Side-chain requirements of a minibinder against a pRiA4b Orf3-like protein

The target is a plasmid pRiA4b Orf3-like domain-containing protein from Gammaproteobacteria.

Target sequence: MEIYTLEITLPFKAKKPWRRVIEVAEDTPLFELHYFIQMMVKFDNDHLYEFHIAKTPGRNTQPIDDEQMLNEVYPLHRSKLFYLFDFGDCWLFQFKKLRKKAEKQPRVKYPRVVESEGRNPRQY

Starting binder sequence: RRLSPEERARVQQGLKEFLEAVEAALKREFAKTSDLREQRKIRKSAKQIYRAVKKEVERLLSQQ

Predicted complex (target, then binder):
Amino acid sequence: MEIYTLEITLPFKAKKPWRRVIEVAEDTPLFELHYFIQMMVKFDNDHLYEFHIAKTPGRNTQPIDDEQMLNEVYPLHRSKLFYLFDFGDCWLFQFKKLRKKAEKQPRVKYPRVVESEGRNPRQY
Amino acid sequence: RRLSPEERARVQQGLKEFLEAVEAALKREFAKTSDLREQRKIRKSAKQIYRAVKKEVERLLSQQ
């Protein structure tokens, strides 16, 4: 089982740099990734969300089923995975899969945050 | 056959209000249970309903 390293950024909302890097198992369903992101950013998990594929943030998006696992999404070429939370306020999280391969460590729980820049934005 | 700019704006506003109503209903249903599997089913159903309505609204607006 491979551990993916994902960089997460906010292309539209952050006035100051905001970036997280997480390690996540390749067989993680997107709905579990949703729960992890909500816990990480401390939002209320109280709105509709969607995962989608696009070349450009917010343009020509292709929604995908949140039952899909990360190893069914990646690899991507010229496109990125996005997580849109709240269809009204449009919190758009951009994922970039980094080339670093990480091996699963015994007694480590995944997903986990391994790099953190910037304070969390406020949902409200 | 053709919607006026005012009619198009009313339809777009209606879709926005529908989203707000869907999400208000979602919040009420989430308050009734802490079971994540049940919440996931409810959210998935609500999202499917919203997407279907949005798609049809956008189809009608694009015919103009």

All structures and outcomes are computed rather than measured, with each effect inferred by comparing predicted interfaces.

The first candidate carries p.Lys47Leu in binder helix 2, where the lysine rests against target Phe87 and hydrogen-bonds to the backbone of target Tyr49. Predicted binding is improved, and this becomes the working design. Leucine keeps only the Phe87 contact, suggesting that an uncharged neighbour suits this aromatic ring better.

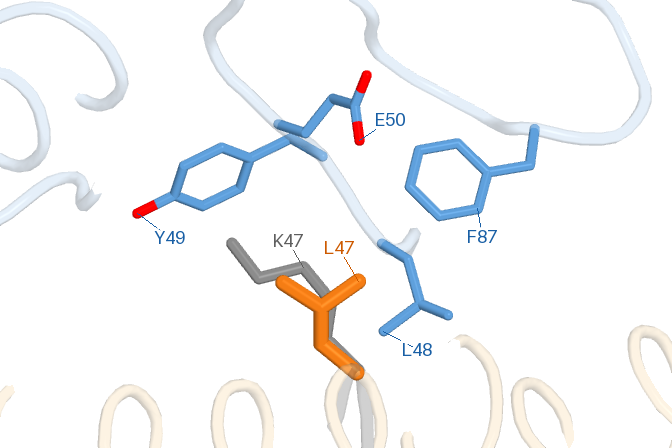
The p.Lys47Leu site near target Tyr49 and Phe87, with the old side chain gray, the new one orange and target residues blue. The close-ups each come from a single predicted structure, whose polar contacts are dashed; the text counts only contacts that most of the models share.

The next candidate pairs p.Leu19Phe in helix 1 with p.Arg40Met in helix 2. The leucine touches target Phe87, while the arginine meets target Phe31 and forms a salt bridge with Glu67. Predicted binding is greatly reduced. No reliable pose emerges, so added bulk and lost charge cannot be separated as causes.

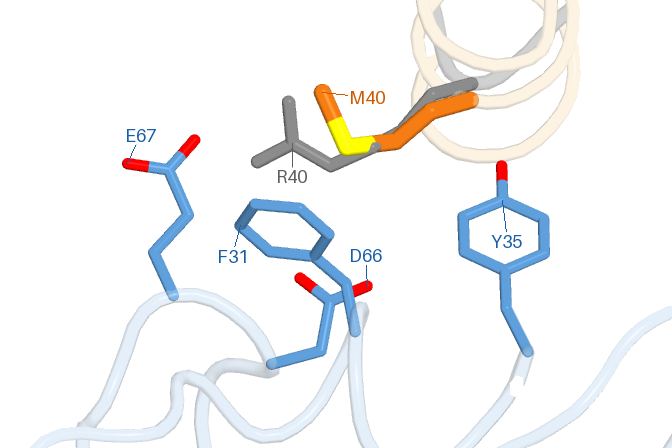
The p.Arg40Met site with target Phe31, Asp66 and Glu67.

Mutation p.Arg43Gln replaces a helix 2 arginine that lies against target Tyr49 and hydrogen-bonds to His34, Asn45 and the backbone of Asn45 and His47. The result is reduced predicted binding. Glutamine touches target Leu48 and Tyr49 and bonds to the latter's backbone, apparently an incomplete substitute for arginine's network.

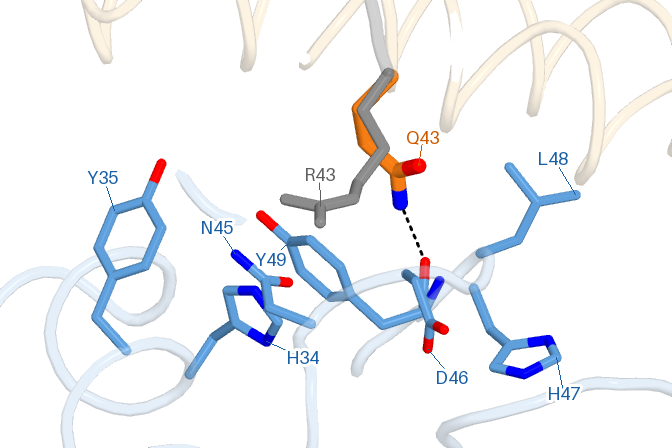
The p.Arg43Gln site with target His34, Asn45 and Tyr49.

Together, p.Leu26Arg, p.Leu47Phe and p.Tyr50Arg alter residues touching target His47, Phe87, and both Leu48 and Phe87, respectively. Predicted binding is sharply reduced, and the binder cannot be placed confidently. New charges and bulk may disrupt this largely nonpolar patch, although no mutation is isolated.

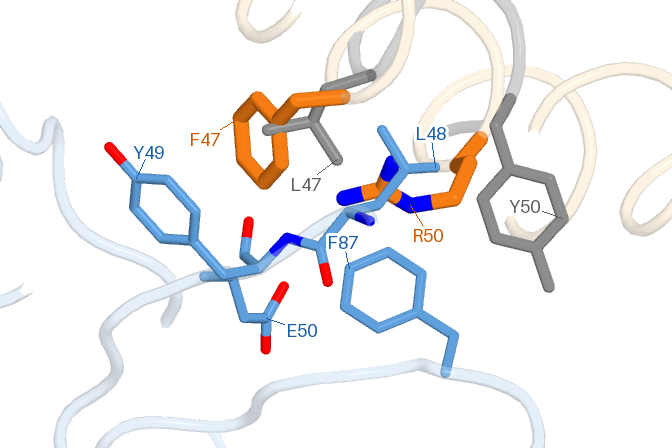
Mutations p.Leu47Phe and p.Tyr50Arg, laid onto the earlier pose, with target Leu48 and Phe87.

In helix 1, p.Lys27Arg exchanges a lysine that forms a salt bridge with target Asp46. Predicted binding is essentially unchanged, so the working design stays. Arginine lies against Asp46 and bonds to its backbone, perhaps offsetting the lost salt bridge.

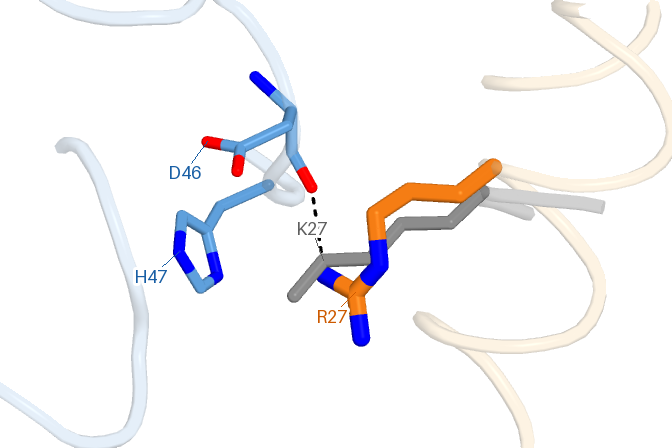
The p.Lys27Arg site with target Asp46 and His47.

Another candidate combines p.Leu26Val, p.Leu47Ser and p.Arg51Lys. The leucines contact target His47 and Phe87, respectively, and the helix 2 arginine pairs with target Glu50. Predicted binding remains about the same. Valine only grazes target Leu48, but serine still meets Phe87, and lysine keeps the salt bridge while also reaching Phe87. These preserved partners may explain the tolerance.

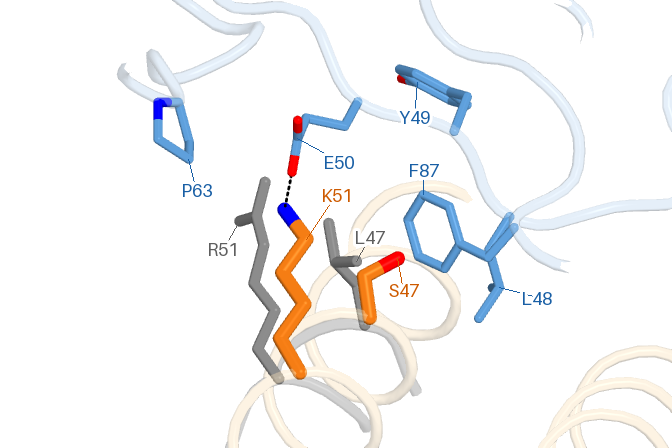
Mutations p.Arg51Lys and p.Leu47Ser with target Glu50 and Phe87.

Mutations p.Leu26Pro, p.Lys27Tyr and p.Ala46Arg replace the leucine against target His47, the lysine paired with Asp46 and a helix 2 alanine that skims Leu48. A large reduction in predicted binding follows. Proline makes no lasting contact, tyrosine touches Asp46 without a salt bridge, and arginine hardly reaches Leu48. Binder Leu19 also leaves target Phe87, possibly because proline distorts helix 1.

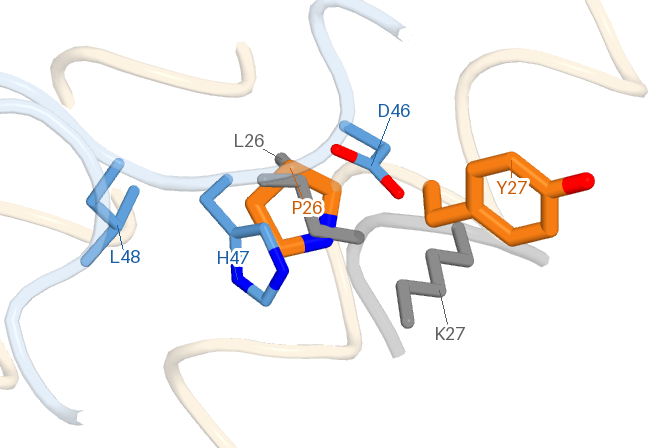
Mutations p.Lys27Tyr and p.Leu26Pro with target Asp46, His47 and Leu48.

Both p.Glu23Pro and p.Leu26Phe affect helix 1 residues resting on target His47. The glutamate also hydrogen-bonds to that histidine and the target Leu48 backbone. Predicted binding is reduced. Phenylalanine contacts His47 and Leu48, but proline loses the hydrogen bonds, and binder Leu19 and Tyr50 lose packing. A disturbed helix is again plausible, though unproven.

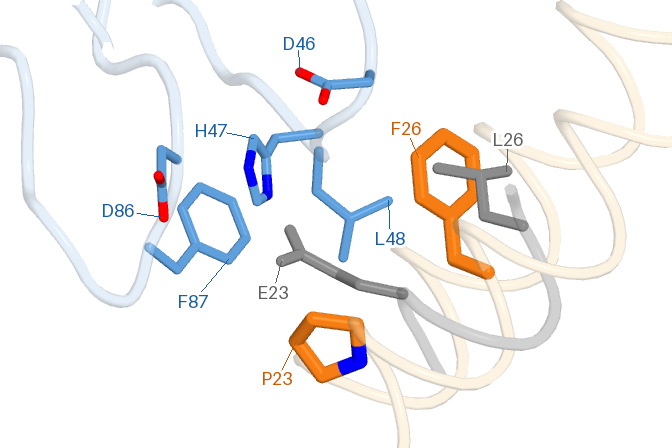
Mutations p.Glu23Pro and p.Leu26Phe with target His47 and Leu48.

A further candidate brings together p.Phe30Tyr, p.Arg43Tyr and p.Arg51Pro. The helix 1 phenylalanine brushes target Asn45 and Asp46, while the arginines supply the network around Asn45 and the Glu50 salt bridge. Predicted binding is strongly reduced, with no dependable pose. Losing both arginines or placing proline within helix 2 could be responsible.

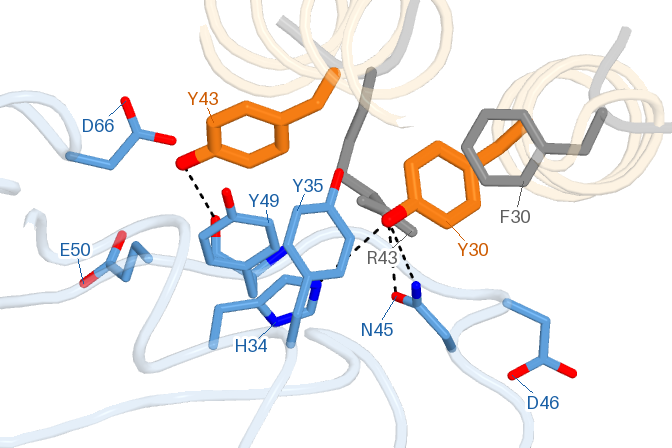
Mutations p.Arg43Tyr and p.Phe30Tyr with target Asn45, Asp46 and Tyr49.

On its own, p.Arg43His removes the arginine bonded to target His34, Asn45 and the His47 backbone. Predicted binding shows little change. Histidine touches target Leu48 and Tyr49 and bonds to the Tyr49 backbone, just as glutamine does, so the contacts do not explain why it fares better.

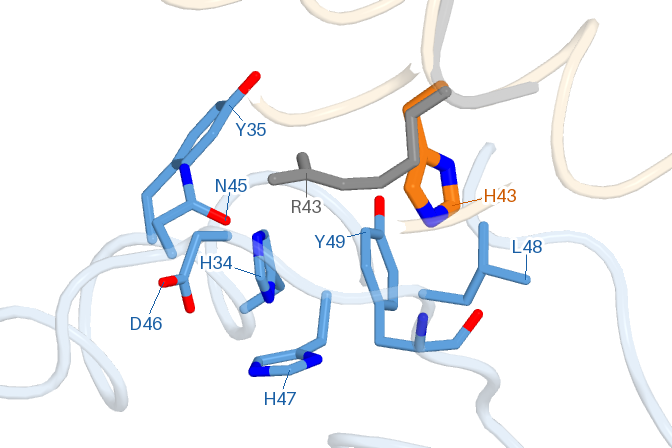
The p.Arg43His site with target Asn45, Leu48 and Tyr49.

Mutation p.Glu23Gln neutralizes a glutamate that bonds to target His47 and the Leu48 backbone but sits near the similarly charged Asp86. This leaves predicted binding about unchanged. Glutamine rests against His47 and Leu48 and bonds instead to target Asp86 and the Phe87 backbone, while binder Lys44 loses a salt bridge to target Asp65. Gains and losses may cancel.

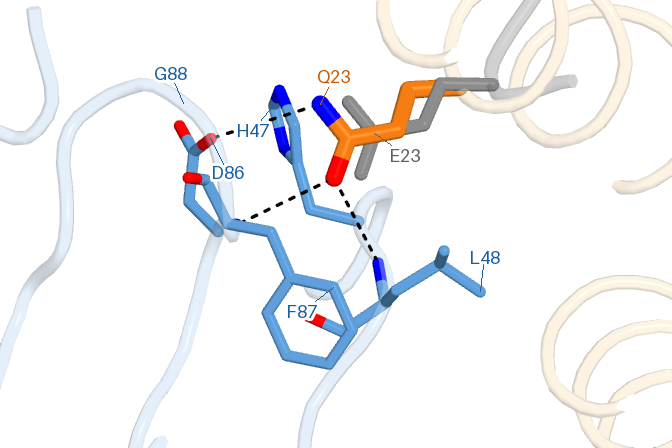
The p.Glu23Gln site with target His47, Asp86 and Phe87.

Taken alone, p.Arg51Lys shortens a side chain paired with target Glu50. Predicted binding is reduced. The salt bridge persists, so the contacts offer no clear explanation. The same mutation is tolerated in the earlier combination, suggesting that its effect depends on its neighbours.

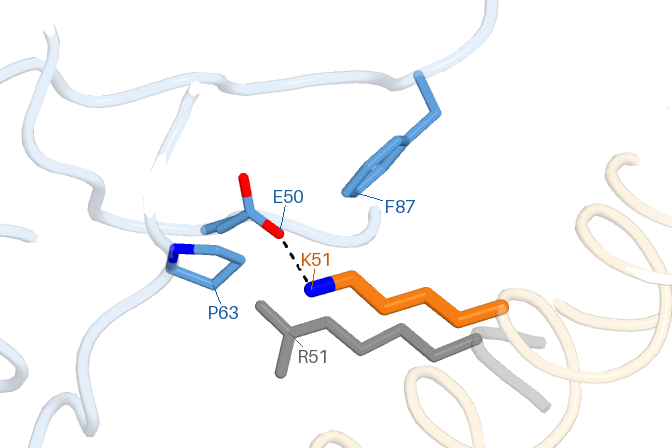
The p.Arg51Lys site with target Glu50, Pro63 and Phe87.

With p.Leu19Lys, a charged side chain replaces the leucine lying against target Phe87. Predicted binding is greatly reduced, and no trustworthy pose remains. This single mutation suggests that the position needs a hydrophobic surface to cover the ring.

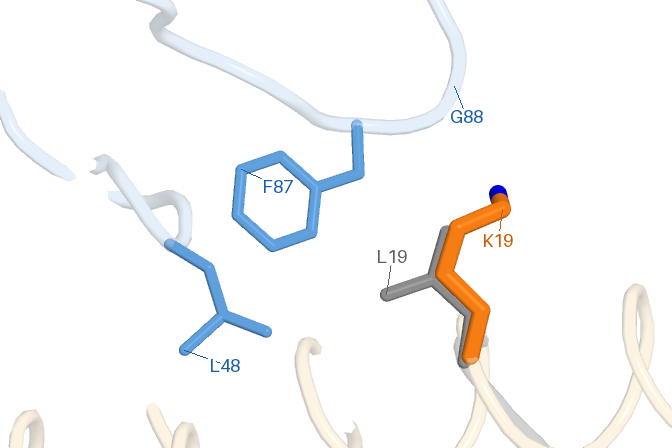
The p.Leu19Lys site with target Leu48, Phe87 and Gly88.

The working design, still carrying only p.Lys47Leu, next receives p.Glu23Asp and p.Ala46Leu. The glutamate bonds to target His47 and the Leu48 backbone, and the alanine skims Leu48. Predicted binding is improved, and both mutations are kept. Aspartate retains the His47 bond, loses the backbone bond and remains near target Asp86, while leucine still only grazes Leu48. Binder Val22 now meets Leu48, so a subtle repacking may be responsible.

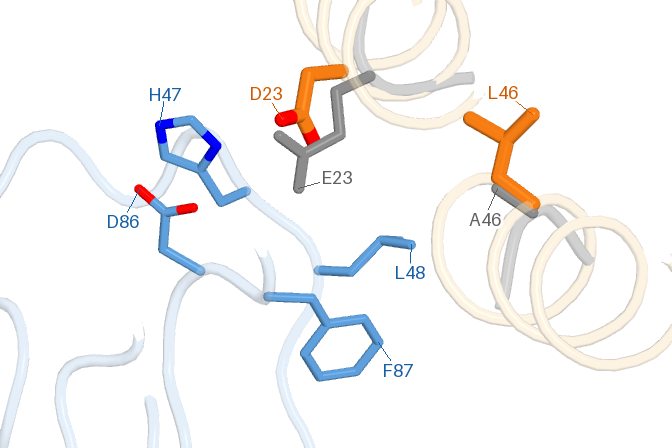
Mutations p.Glu23Asp and p.Ala46Leu with target His47, Leu48 and Asp86.

Mutations p.Leu19Tyr, p.Lys27Arg and p.Lys54Arg replace the leucine on target Phe87, the lysine paired with Asp46 and a helix 2 lysine with no stable partner. The combination improves predicted binding and becomes the working design. Tyrosine covers target Phe87 and Gly88 and hydrogen-bonds to Asp86 and the Phe87 backbone. Binder Arg27 keeps the Asp46 salt bridge and bonds to target Tyr124, while binder Arg54 pairs with target Glu50. Adding polar bonds while keeping Phe87 covered probably helps, but the credit cannot be divided.

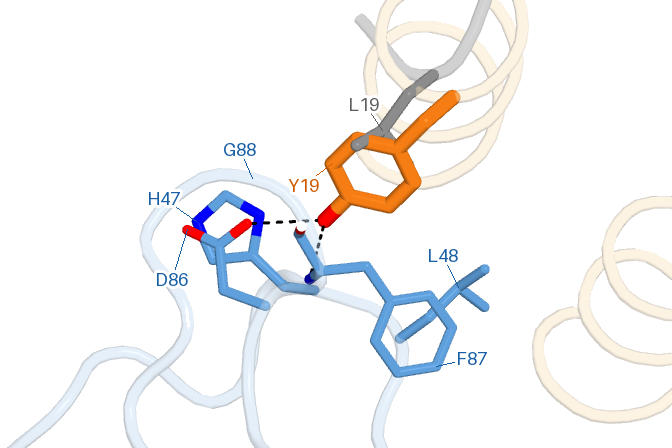
The p.Leu19Tyr site with target Asp86, Phe87 and Gly88.

The following candidate carries p.Asp23His, p.Arg27Gly and p.Arg54Glu, at residues engaging target His47, Asp46 with Tyr124, and Glu50, respectively. Predicted binding is effectively unchanged, and the mutations are not retained. Glycine and glutamate make no lasting contacts, but histidine bonds to His47 and the Asp46 backbone. Binder Tyr19 trades its bond to target Asp86 for bonds to His47 and the Leu48 backbone, which may help compensate.

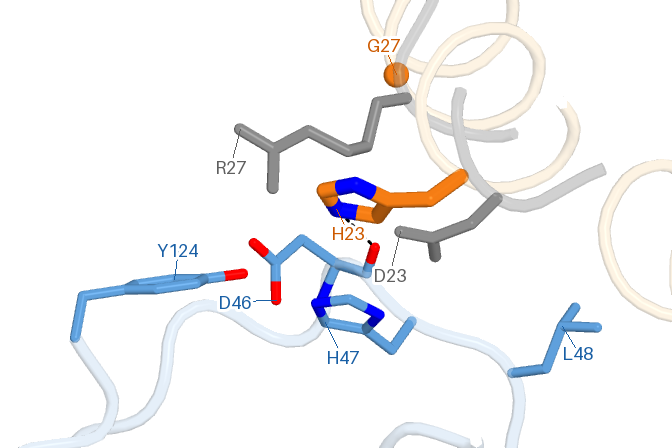
Mutations p.Asp23His and p.Arg27Gly with target Asp46, His47 and Tyr124.

Mutation p.Phe30Lys replaces a ring that now rests on target Asp46. Predicted binding is markedly reduced. Lysine bonds to the target Asn45 backbone, while binder Arg43 loses its bond there and binder Arg40 loses a salt bridge to target Asp66. The ring may help position these neighbours in a way that a flexible cation cannot.

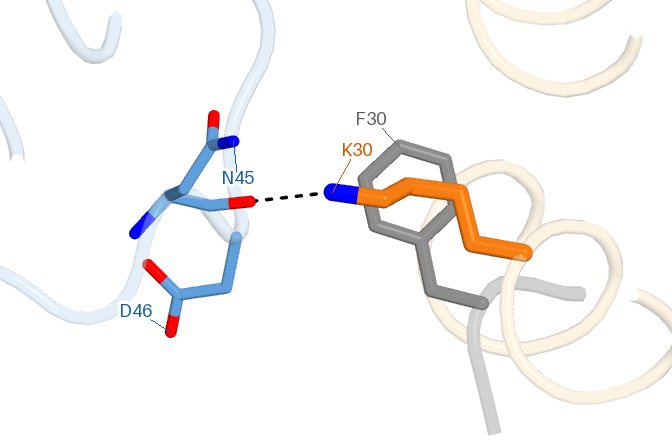
The p.Phe30Lys site with target Asn45 and Asp46.

Mutations p.Tyr19Leu, p.Leu47Phe and p.Ala52Pro alter the tyrosine on the target's Asp86 to Gly88 loop, the leucine against target Leu48 and Phe87, and a helix 2 alanine without steady contacts. Predicted binding is greatly reduced. Binder Leu19 keeps only the Phe87 packing, phenylalanine shifts to target Tyr49, and proline finds no partner. Lost hydrogen bonds, altered packing and helix strain may all contribute.

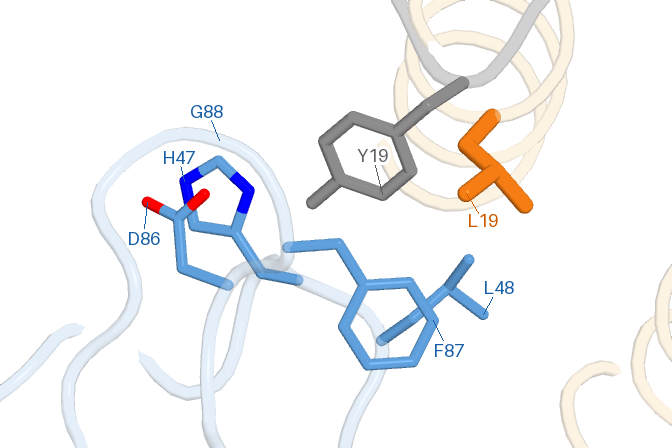
The p.Tyr19Leu site with target Asp86, Phe87 and Gly88.

The best design overall carries p.Leu19Tyr, p.Glu23Asp, p.Lys27Arg, p.Ala46Leu, p.Lys47Leu and p.Lys54Arg. Its interface is modelled with confidence, and its predicted binding is greatly improved over the start.

Final binder sequence: RRLSPEERARVQQGLKEFYEAVDAALRREFAKTSDLREQRKIRKSLLQIYRAVRKEVERLLSQQ

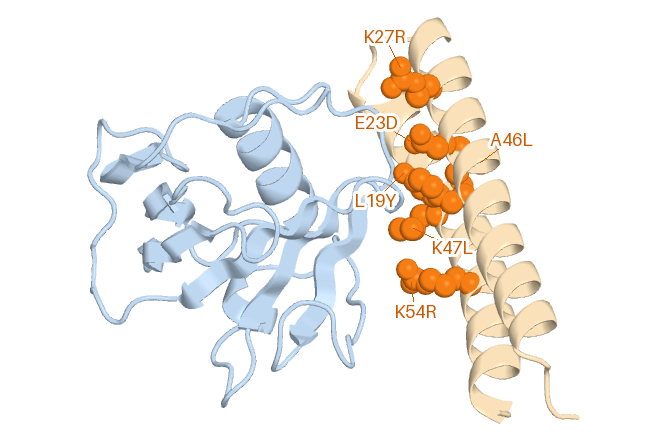
The whole final complex, with the target pale blue, the binder pale orange and side chains that differ from the start as orange spheres.

The predictions favor a binder that covers target Leu48 and Phe87 with largely nonpolar side chains, supplied here by binder Tyr19, Leu26, Leu47 and Tyr50. Position 19 accepts leucine or tyrosine, the latter adding hydrogen bonds, and position 47 prefers leucine to lysine. Position 23, beside target His47, accommodates several hydrogen-bonding residues, whereas position 30 strongly prefers phenylalanine to lysine.

Around this patch, the predictions favor basic side chains facing target acids: binder Arg27 at Asp46, Arg40 at Asp66 and Glu67, Lys44 at Glu67, and Arg51 and Arg54 at Glu50. The charges at 27 and 54 appear dispensable in at least one combination, and position 43, beside target Tyr49, takes arginine or histidine. The changes to avoid are lysine at 19 or 30, glutamine at 43 and a lone lysine substitution at 51. Proline within either helix is also suspect, since every combination containing it reduces predicted binding.